# Fitting a nanobody to a helix and a strand

How do you grip a protein surface that is largely content to stay wet? On our target, a DUF4286 domain-containing protein from Flammeovirga, a helix rich in glutamine lies beside a beta sheet, with charges of both signs scattered among a few oily side chains. A binder has to cover those greasy spots while making up for the water it strips from their polar neighbors.

The target: MIIYNISFHVDDEVLSTWKEWMKTYFIPEVTNTKCFKSHKLMKLLSEKAEATGSNFALMLDVESLSNADRFMRQHEQSLHIQLKQKFGEKVSQFRSVLREETI

The starting nanobody: QVQLQESGGGLVQAGGSLRLSCAASGYTSSIDVTGWYRQAPGKEREFVAAIGSNGITYYADSVKGRFTISRDNAKNTVYLQMNSLKPEDTAVYYCAAESLSRPYTKYWGQGTQVTVSS

Folding the sequences together gives this model.
């Protein structure tokens, strides 16, 4: 199983606006690429008391590494720049591509 | 370690043109997106334009059609061509570079002043 994970840090002042944008724009744009079988938006619950903002993971189930590569080449930078255009430095993101390990 | 050096700012009359340069040095192969932001006194820093390593470009609505972002890979330099400049374009312009494969990795230049007189 391969997971394309997009991590977000979201400042408190834009959290509601960011959630709406994720629901109405970002997640639909990601699913419309047809690179992924399913998605799940997860919130990080265990944070230090002095931490600011909120952290989320958009976990995308990838059918193949070639689909993950296609998303990175064709879509990721565009979506990232659009996030910066809308939220500036109040939202940050990065990605991790993970393969299930059998132990 | 990525270092960014802006140049090309200055004083120009309304309707004029300037070209900003952002020269990158150090570990530049990790950069996925390079962009320009600006900050006028008393205002928040705002997005102006960005270019991806794949060549995709985006512009703020306020500059679209007047500004063009481009890259010279041989020189590791990103340019912002600013035409038809207006007094509201007056700001400190900052270059920023990001890696999307590393946790929240972003580098900033020191900024260059652009002043557009009426």
């Amino acid at each position: 199983m391969i997971i394309y994970n997009i991590s977000f840090h979201v400042d408190d002042e834009v959290l509601s606006t960011w959630k709406e944008w994720m629901k109405t724009y970002f997640i639909p744009e990601v699913t419309n690429t047809k690179c992924f079988k399913s998605h799940k938006l997860m919130k990080l619950l265990s944070e230090k008391a002095e931490a600011t903002g909120s952290n989320f993971a958009l976990m995308l189930d990838v059918e193949s590494l070639s689909n993950a590569d296609r998303f990175m080449r064709q879509h990721e930078q565009s979506l990232h720049i659009q996030l910066k255009q809308k939220f500036g430095e109040k939202v940050s993101q990065f990605r991790s591509v993970l393969r299930e390990e059998t132990i | 370690q990525v270092q960014l050096q802006e140049s090309g700012g200055g004083l120009v009359q309304a309707g004029g043109s300037l070209r900003l340069s952002c020269a990158a040095s150090g570990y530049t192969s990790s950069i996925d997106v390079t962009g320009w932001y600006r900050q006028a006194p008393g205002k928040e820093r705002e997005f102006v334009a960005a270019i991806g390593s794949n060549g995709i470009t985006y512009y703020a609505d306020s500059v679209k059609g007047r500004f063009t972002i481009s890259r010279d890979n041989a020189k590791n330099t990103v340019y912002l061509q600013m035409n038809s400049l207006k007094p509201e374009d007056t700001a400190v312009y900052y270059c920023a570079a990001e890696s999307l494969s590393r946790p929240y990795t972003k580098y900033w230049g020191q900024g260059t002043q652009v002043t557009v007189s009426s």

All structures and binding outcomes here are computed rather than measured. Residues are numbered sequentially along each chain, without an antibody numbering scheme. Each step makes one or two swaps in the best design so far, called the reference.

## CDR2 and the helix

What would you expect N54F and S101T to do to binding? Probably nothing, the prediction says. The binder's Asn54 hydrogen bonds to the backbone of target Arg73. Phenylalanine cannot, but it packs against Arg73 and keeps the contacts with target Gln77, plausibly an even trade. Thr101 only grazes target Arg95, as serine does. The reference stays.

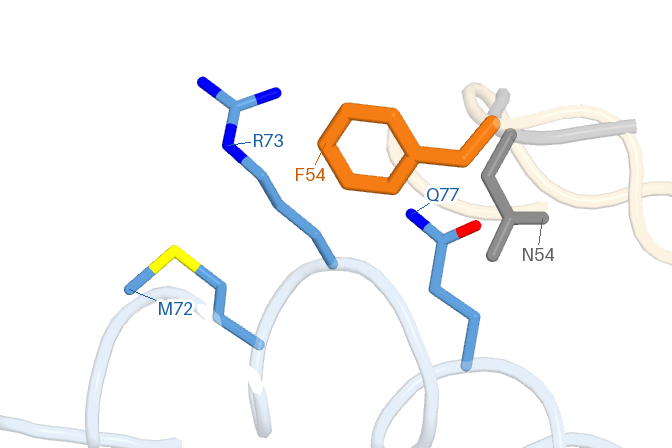
N54F beside target Met72, Arg73 and Gln77, with the old side chain gray, the new one orange and the target's residues blue. In every panel, a dashed line is a polar contact in that particular model; the text counts only contacts that most of the models share.

Would the binder hold on more firmly with I56V and Y58N? Yes, it is predicted to. Val56 settles against target Gln77 and Ser78, which isoleucine hardly reaches. Asn58 gives up tyrosine's hydrogen bonds to target Ser78 and Gln82, but stays against Ile81 and bonds to Gln85. Elsewhere, the binder's Tyr37 finds target Glu89. Smaller side chains may let the loop sit more comfortably, though neither swap can be credited alone. Both are carried forward.

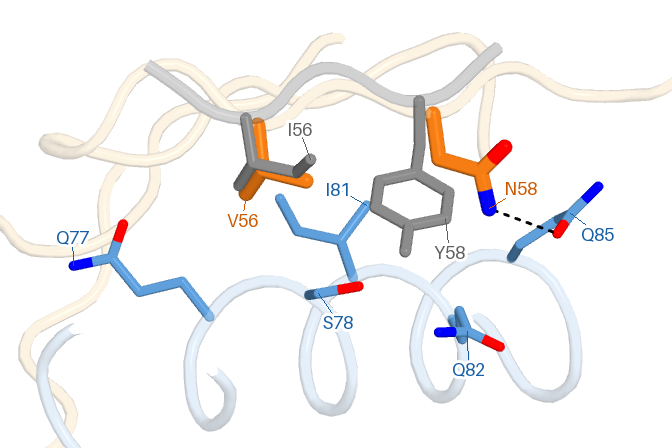
Y58N and I56V with target Gln77, Ser78, Ile81, Gln82 and Gln85.

## CDR3 between helix and sheet

Can you order L100N with Y104I without worrying about losing binding? No, predicted binding drops sharply. The binder's Leu100 rests on target Glu76 and His80 while its backbone pairs with Arg95. Asparagine keeps all this and adds hydrogen bonds, though these may not repay the cost of shedding water. Meanwhile, the binder's Tyr104 spreads across target Phe8, His9, Ser92, Gln93 and Phe94, a patch isoleucine scarcely touches. Either swap could be responsible, and neither is kept.

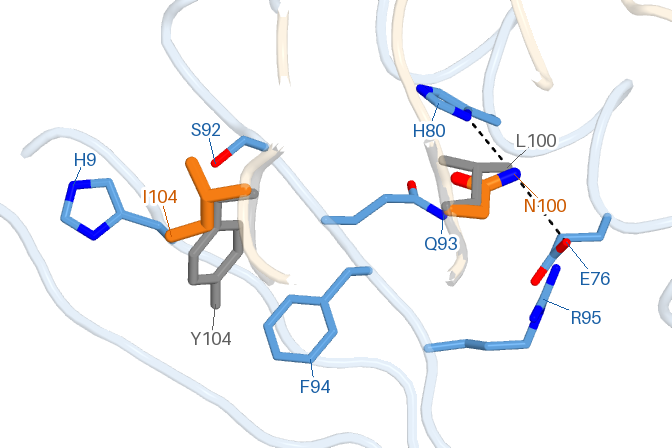
L100N and Y104I with target His9, Glu76, His80 and Ser92 through Arg95.

Which binds more strongly, the reference or a variant with D32Y and L100F? The reference, by a wide predicted margin. The binder's Asp32 ordinarily just brushes target Gln77 and Arg95, near where Leu100 sits. Two new rings might crowd that corner, but the variant finds no reliable binding arrangement, so its contacts cannot tell us.

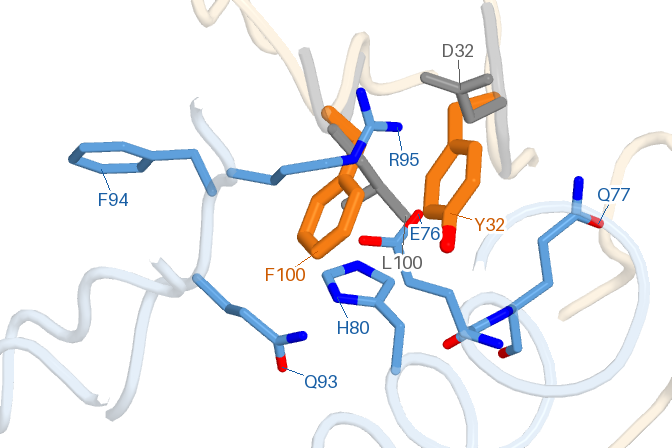
L100F and D32Y with target Glu76, Gln77, His80 and Gln93 through Arg95.

Does binding get better or worse with T57I and K106V? Better, according to the prediction. The binder's Lys106 forms a salt bridge with target Glu89, but also sits near the positive Lys84. Valine ends both interactions, and the binder's Arg45 takes over the bridge. Its Arg102 also gains a backbone hydrogen bond to target Arg95. Relief from repulsion is a plausible explanation, although Ile57 could help indirectly, despite making no more lasting contact than threonine. Both swaps join the reference.

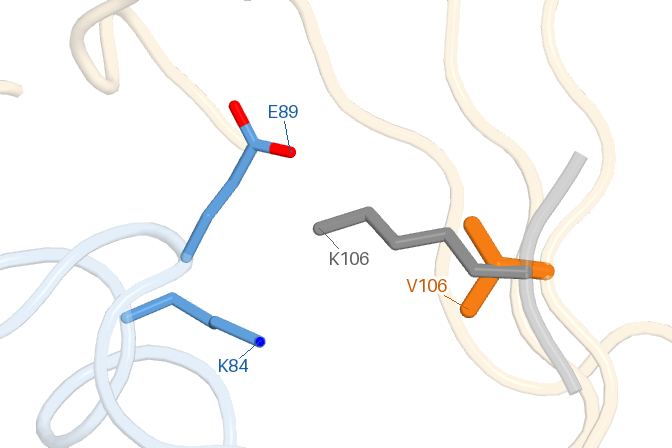
K106V with target Lys84 and Glu89.

## The base of CDR2

Where does a variant with G52L and Y59R stand against the reference? Far behind in predicted binding. The binder's Gly52 lies close to target Gln77 and Ile81. Leucine packs against Gln77 and Ser78, and Arg59 makes a backbone hydrogen bond to target Gln85, which tyrosine only skims. Yet the binder's Val33 loses target His80, and Asn54 loses its backbone bond to Gln77. The added bulk may push these neighbors out of place. Both swaps are dropped.

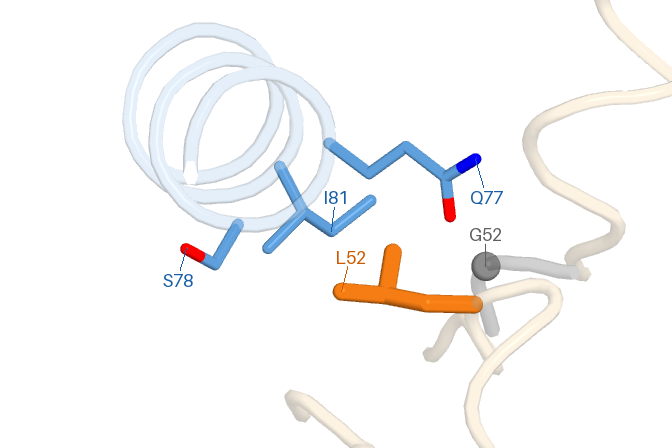
G52L with target Gln77, Ser78 and Ile81.

What should G52W and V56Q do to binding? They are predicted to weaken it. Trp52 presses on target Gln77 and His80, while Gln56 trades valine's contact with target Ser78 for a hydrogen bond to the Arg73 backbone. The binder's Val33 now loses Gln77, His80 and Ile81 altogether. Both large replacements for Gly52 coincide with Val33 losing ground, suggesting that glycine leaves needed room, though neither is tested alone. The reference stands.

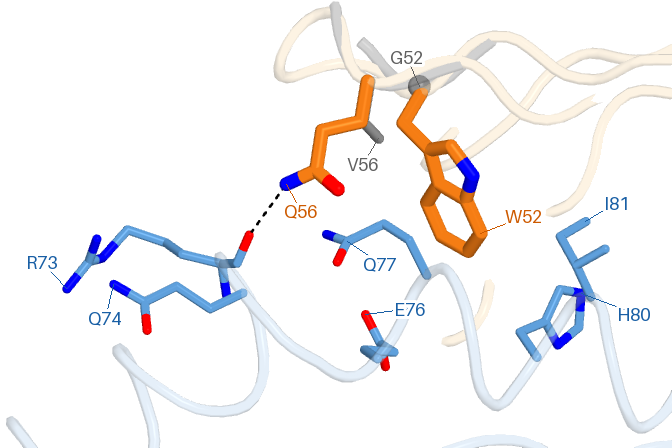
V56Q and G52W near target Arg73, Gln77, His80 and Ile81, with the old binder laid onto the new pose.

## Where the loops meet the helix and strand

Would D32F and L100V give a firmer hold? No, the predicted hold is much weaker. Phe32 reaches target Glu76, Gln77 and His80, a closer approach than aspartate makes. But Val100 loses leucine's packing on Glu76 and His80 and its backbone bond to target Arg95, and the binder's Arg102 loses its own bond there. New helix contacts apparently cannot make up for a loosened strand, so the pair is discarded.

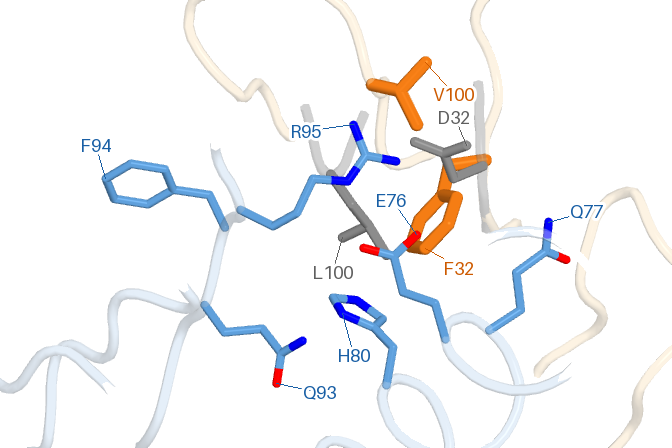
L100V and D32F with target Glu76, Gln77, His80 and Gln93 through Arg95.

Could you order N58T with L100E and count on keeping your binding? No, expect a large loss. Thr58 packs on target Ile81 and Gln85, which asparagine only brushes in the current reference. Glu100 retains leucine's contacts and hydrogen bonds to target His80, but puts a negative charge beside Glu76. That repulsion is the likelier culprit, and neither swap stays.

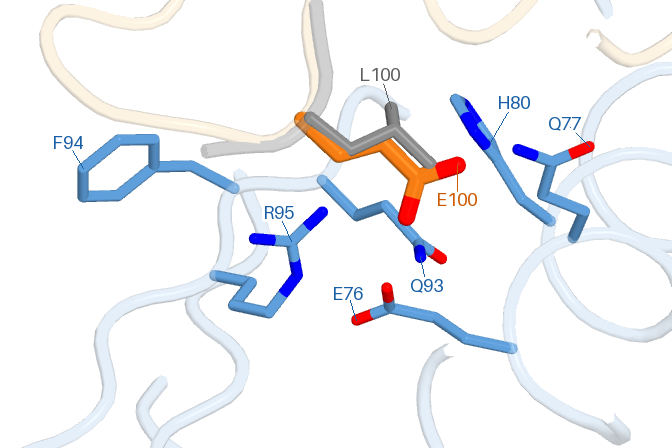
L100E with target Glu76, Gln77, His80 and Gln93 through Arg95.

How does a variant with N54K and L100V rank against the reference? The reference is predicted to bind far more strongly. Lys54 shifts asparagine's hydrogen bond from the backbone of target Arg73 to that of Met72. Val100 keeps target His80 and Arg95 this time, but again misses Glu76, and the binder's Arg102 again loses its backbone bond. Valine, shorter and branched near the backbone, may be unable to fill leucine's place.

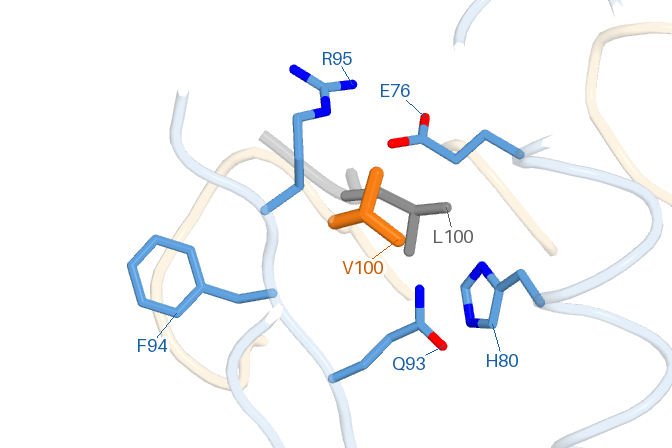
L100V with target Glu76, His80 and Gln93 through Arg95.

Is binding better or worse with R102S? Most likely neither, by the computation. Like the binder's arginine, serine lies against target Phe94 and hydrogen bonds to Arg95, backbone to backbone. The long, charged side chain therefore seems dispensable. With nothing gained, Arg102 stays.

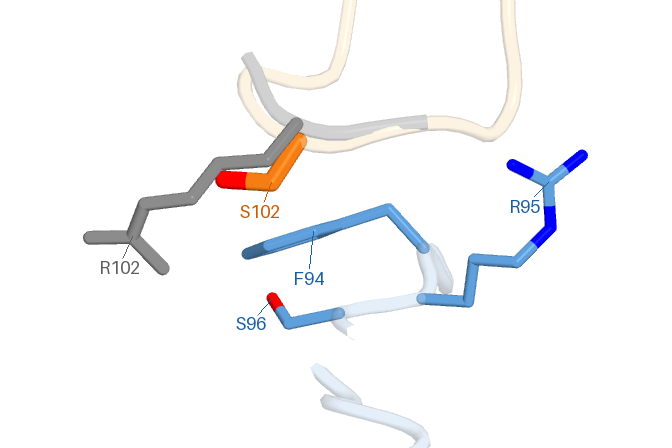
R102S with target Phe94, Arg95 and Ser96.

Where does L100F alone stand? Behind the reference in predicted binding. The ring packs on target Glu76 and His80, as leucine does, and adds Gln77, but binder residues 100 and 102 both lose their backbone bonds to target Arg95. This isolated swap suggests that being hydrophobic is not enough: the side chain must also let the loop lie against the strand. Leucine remains.

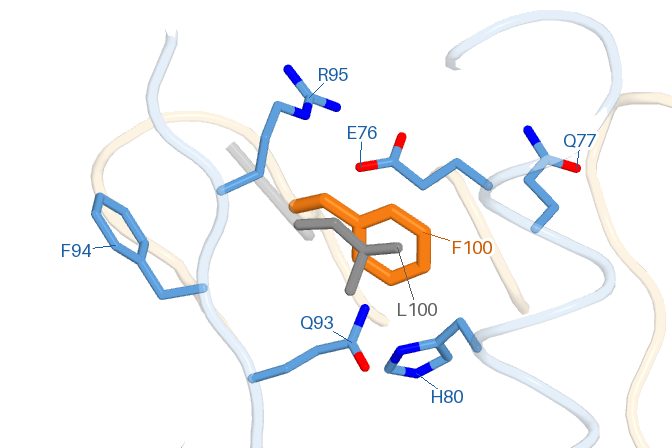
L100F with target Glu76, Gln77, His80 and Gln93 through Arg95.

## Along the helix and across CDR3

What would you expect from D32L and N58F? Essentially no change in predicted binding. Leu32, like aspartate, only grazes the target. Phe58 covers target Ser78, Ile81, Gln82 and Gln85 much more fully than asparagine, but the binder's Glu98 loses its salt bridge to target Lys84. Gain and loss may cancel, and the reference is unchanged.

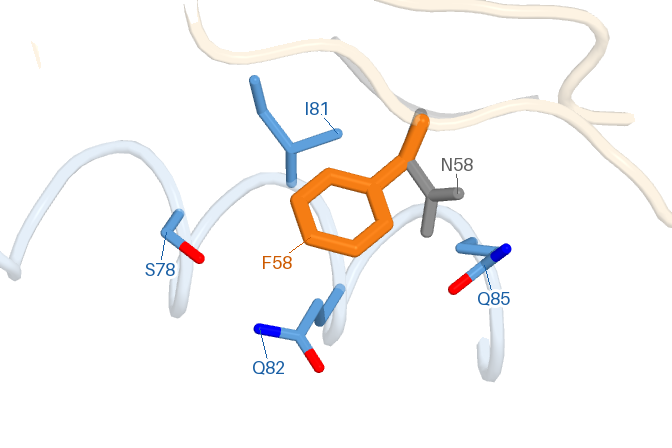
N58F with target Ser78, Ile81, Gln82 and Gln85.

Would S99D make the binder hold more firmly? Yes, the predicted grip is firmer. Neither serine nor aspartate touches the target consistently, so the effect looks indirect. The binder's Pro103 now packs on target Phe94, and Tyr104 on Phe8 and His9, although Arg102 loses its backbone bond to Arg95. Aspartate may favor a loop shape that fits the sheet better. It is carried forward.

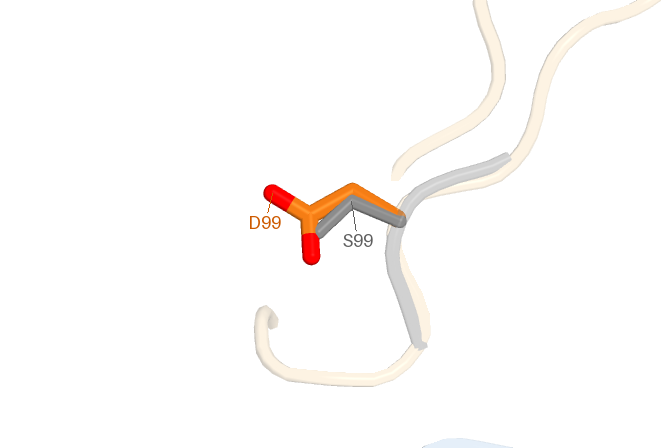
S99D, with no target residue close enough to be drawn.

Can you order E98S without risking binding? No, predicted binding falls steeply. The binder's Glu98 packs on and hydrogen bonds to target His80 while forming a salt bridge with Lys84. Short, neutral serine does none of this. It bonds to target Gln77 instead, and the nanobody docks differently, suggesting that glutamate anchors the whole arrangement. Glu98 stays.

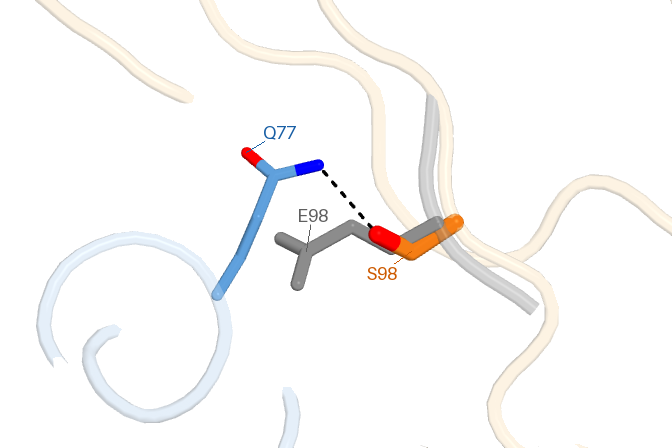
E98S with target Gln77, the old binder laid onto the new pose.

Which binds more strongly, the reference or a variant with D32Q and L100E? The reference is predicted to, and by a lot. The binder's Asp32 now has a salt bridge with target Arg95, which glutamine reduces to a hydrogen bond. Glu100 makes its own bridge to Arg95, but once more sits beside the negative target Glu76. A new charge pair does not appear to offset those costs, so neither swap is kept.

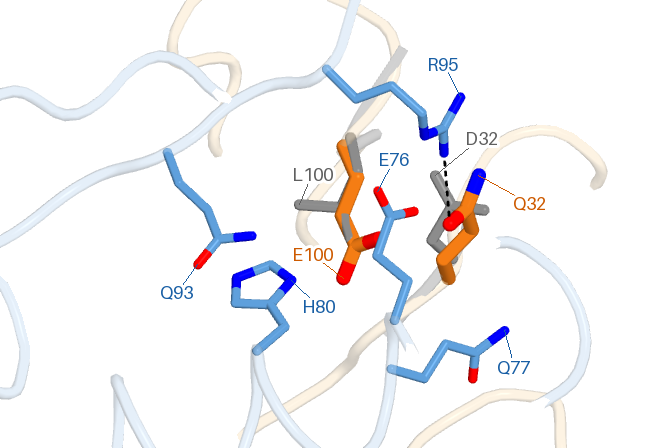
L100E and D32Q with target Glu76, Gln77, His80, Gln93 and Arg95.

## What this target wants

The best design carries I56V, T57I, Y58N, S99D and K106V. It has a confidently modelled interface and is predicted to bind far better than the start.

Its sequence: QVQLQESGGGLVQAGGSLRLSCAASGYTSSIDVTGWYRQAPGKEREFVAAIGSNGVINYADSVKGRFTISRDNAKNTVYLQMNSLKPEDTAVYYCAAEDLSRPYTVYWGQGTQVTVSS

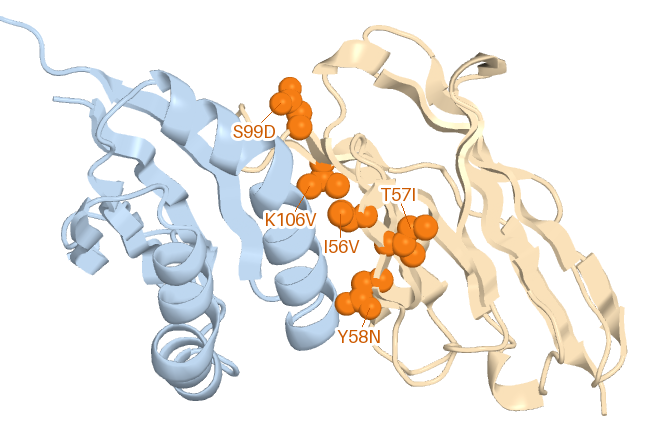
The final complex, with the target pale blue, the binder pale orange and side chains that differ from the start as orange spheres.

The predictions favor a binder anchored through CDR3. Keep Glu98, long and acidic, for target His80 and Lys84, and Leu100 to cover Glu76 and His80 while pairing with the Arg95 backbone. Aspartate at 99 seems to help indirectly. A broad aromatic at 104 suits the sheet around target Phe94, though that swap is never isolated.

Along the helix, they favor compact side chains: the binder's Val33 and Val56 against the stretch from target Gln77 to Ile81, with Gly52 leaving room. Binder positions 54, 58 and 102 look more forgiving. Framework Glu44 and Arg45 supply opposite charges for target Lys90 and Glu89.

The modelled results argue against bulk at binder position 52, a ring, valine or acid at 100, and a positive charge at 106 beside target Lys84. Above all, they disfavor new contacts that come at the expense of the ones holding the loops in place.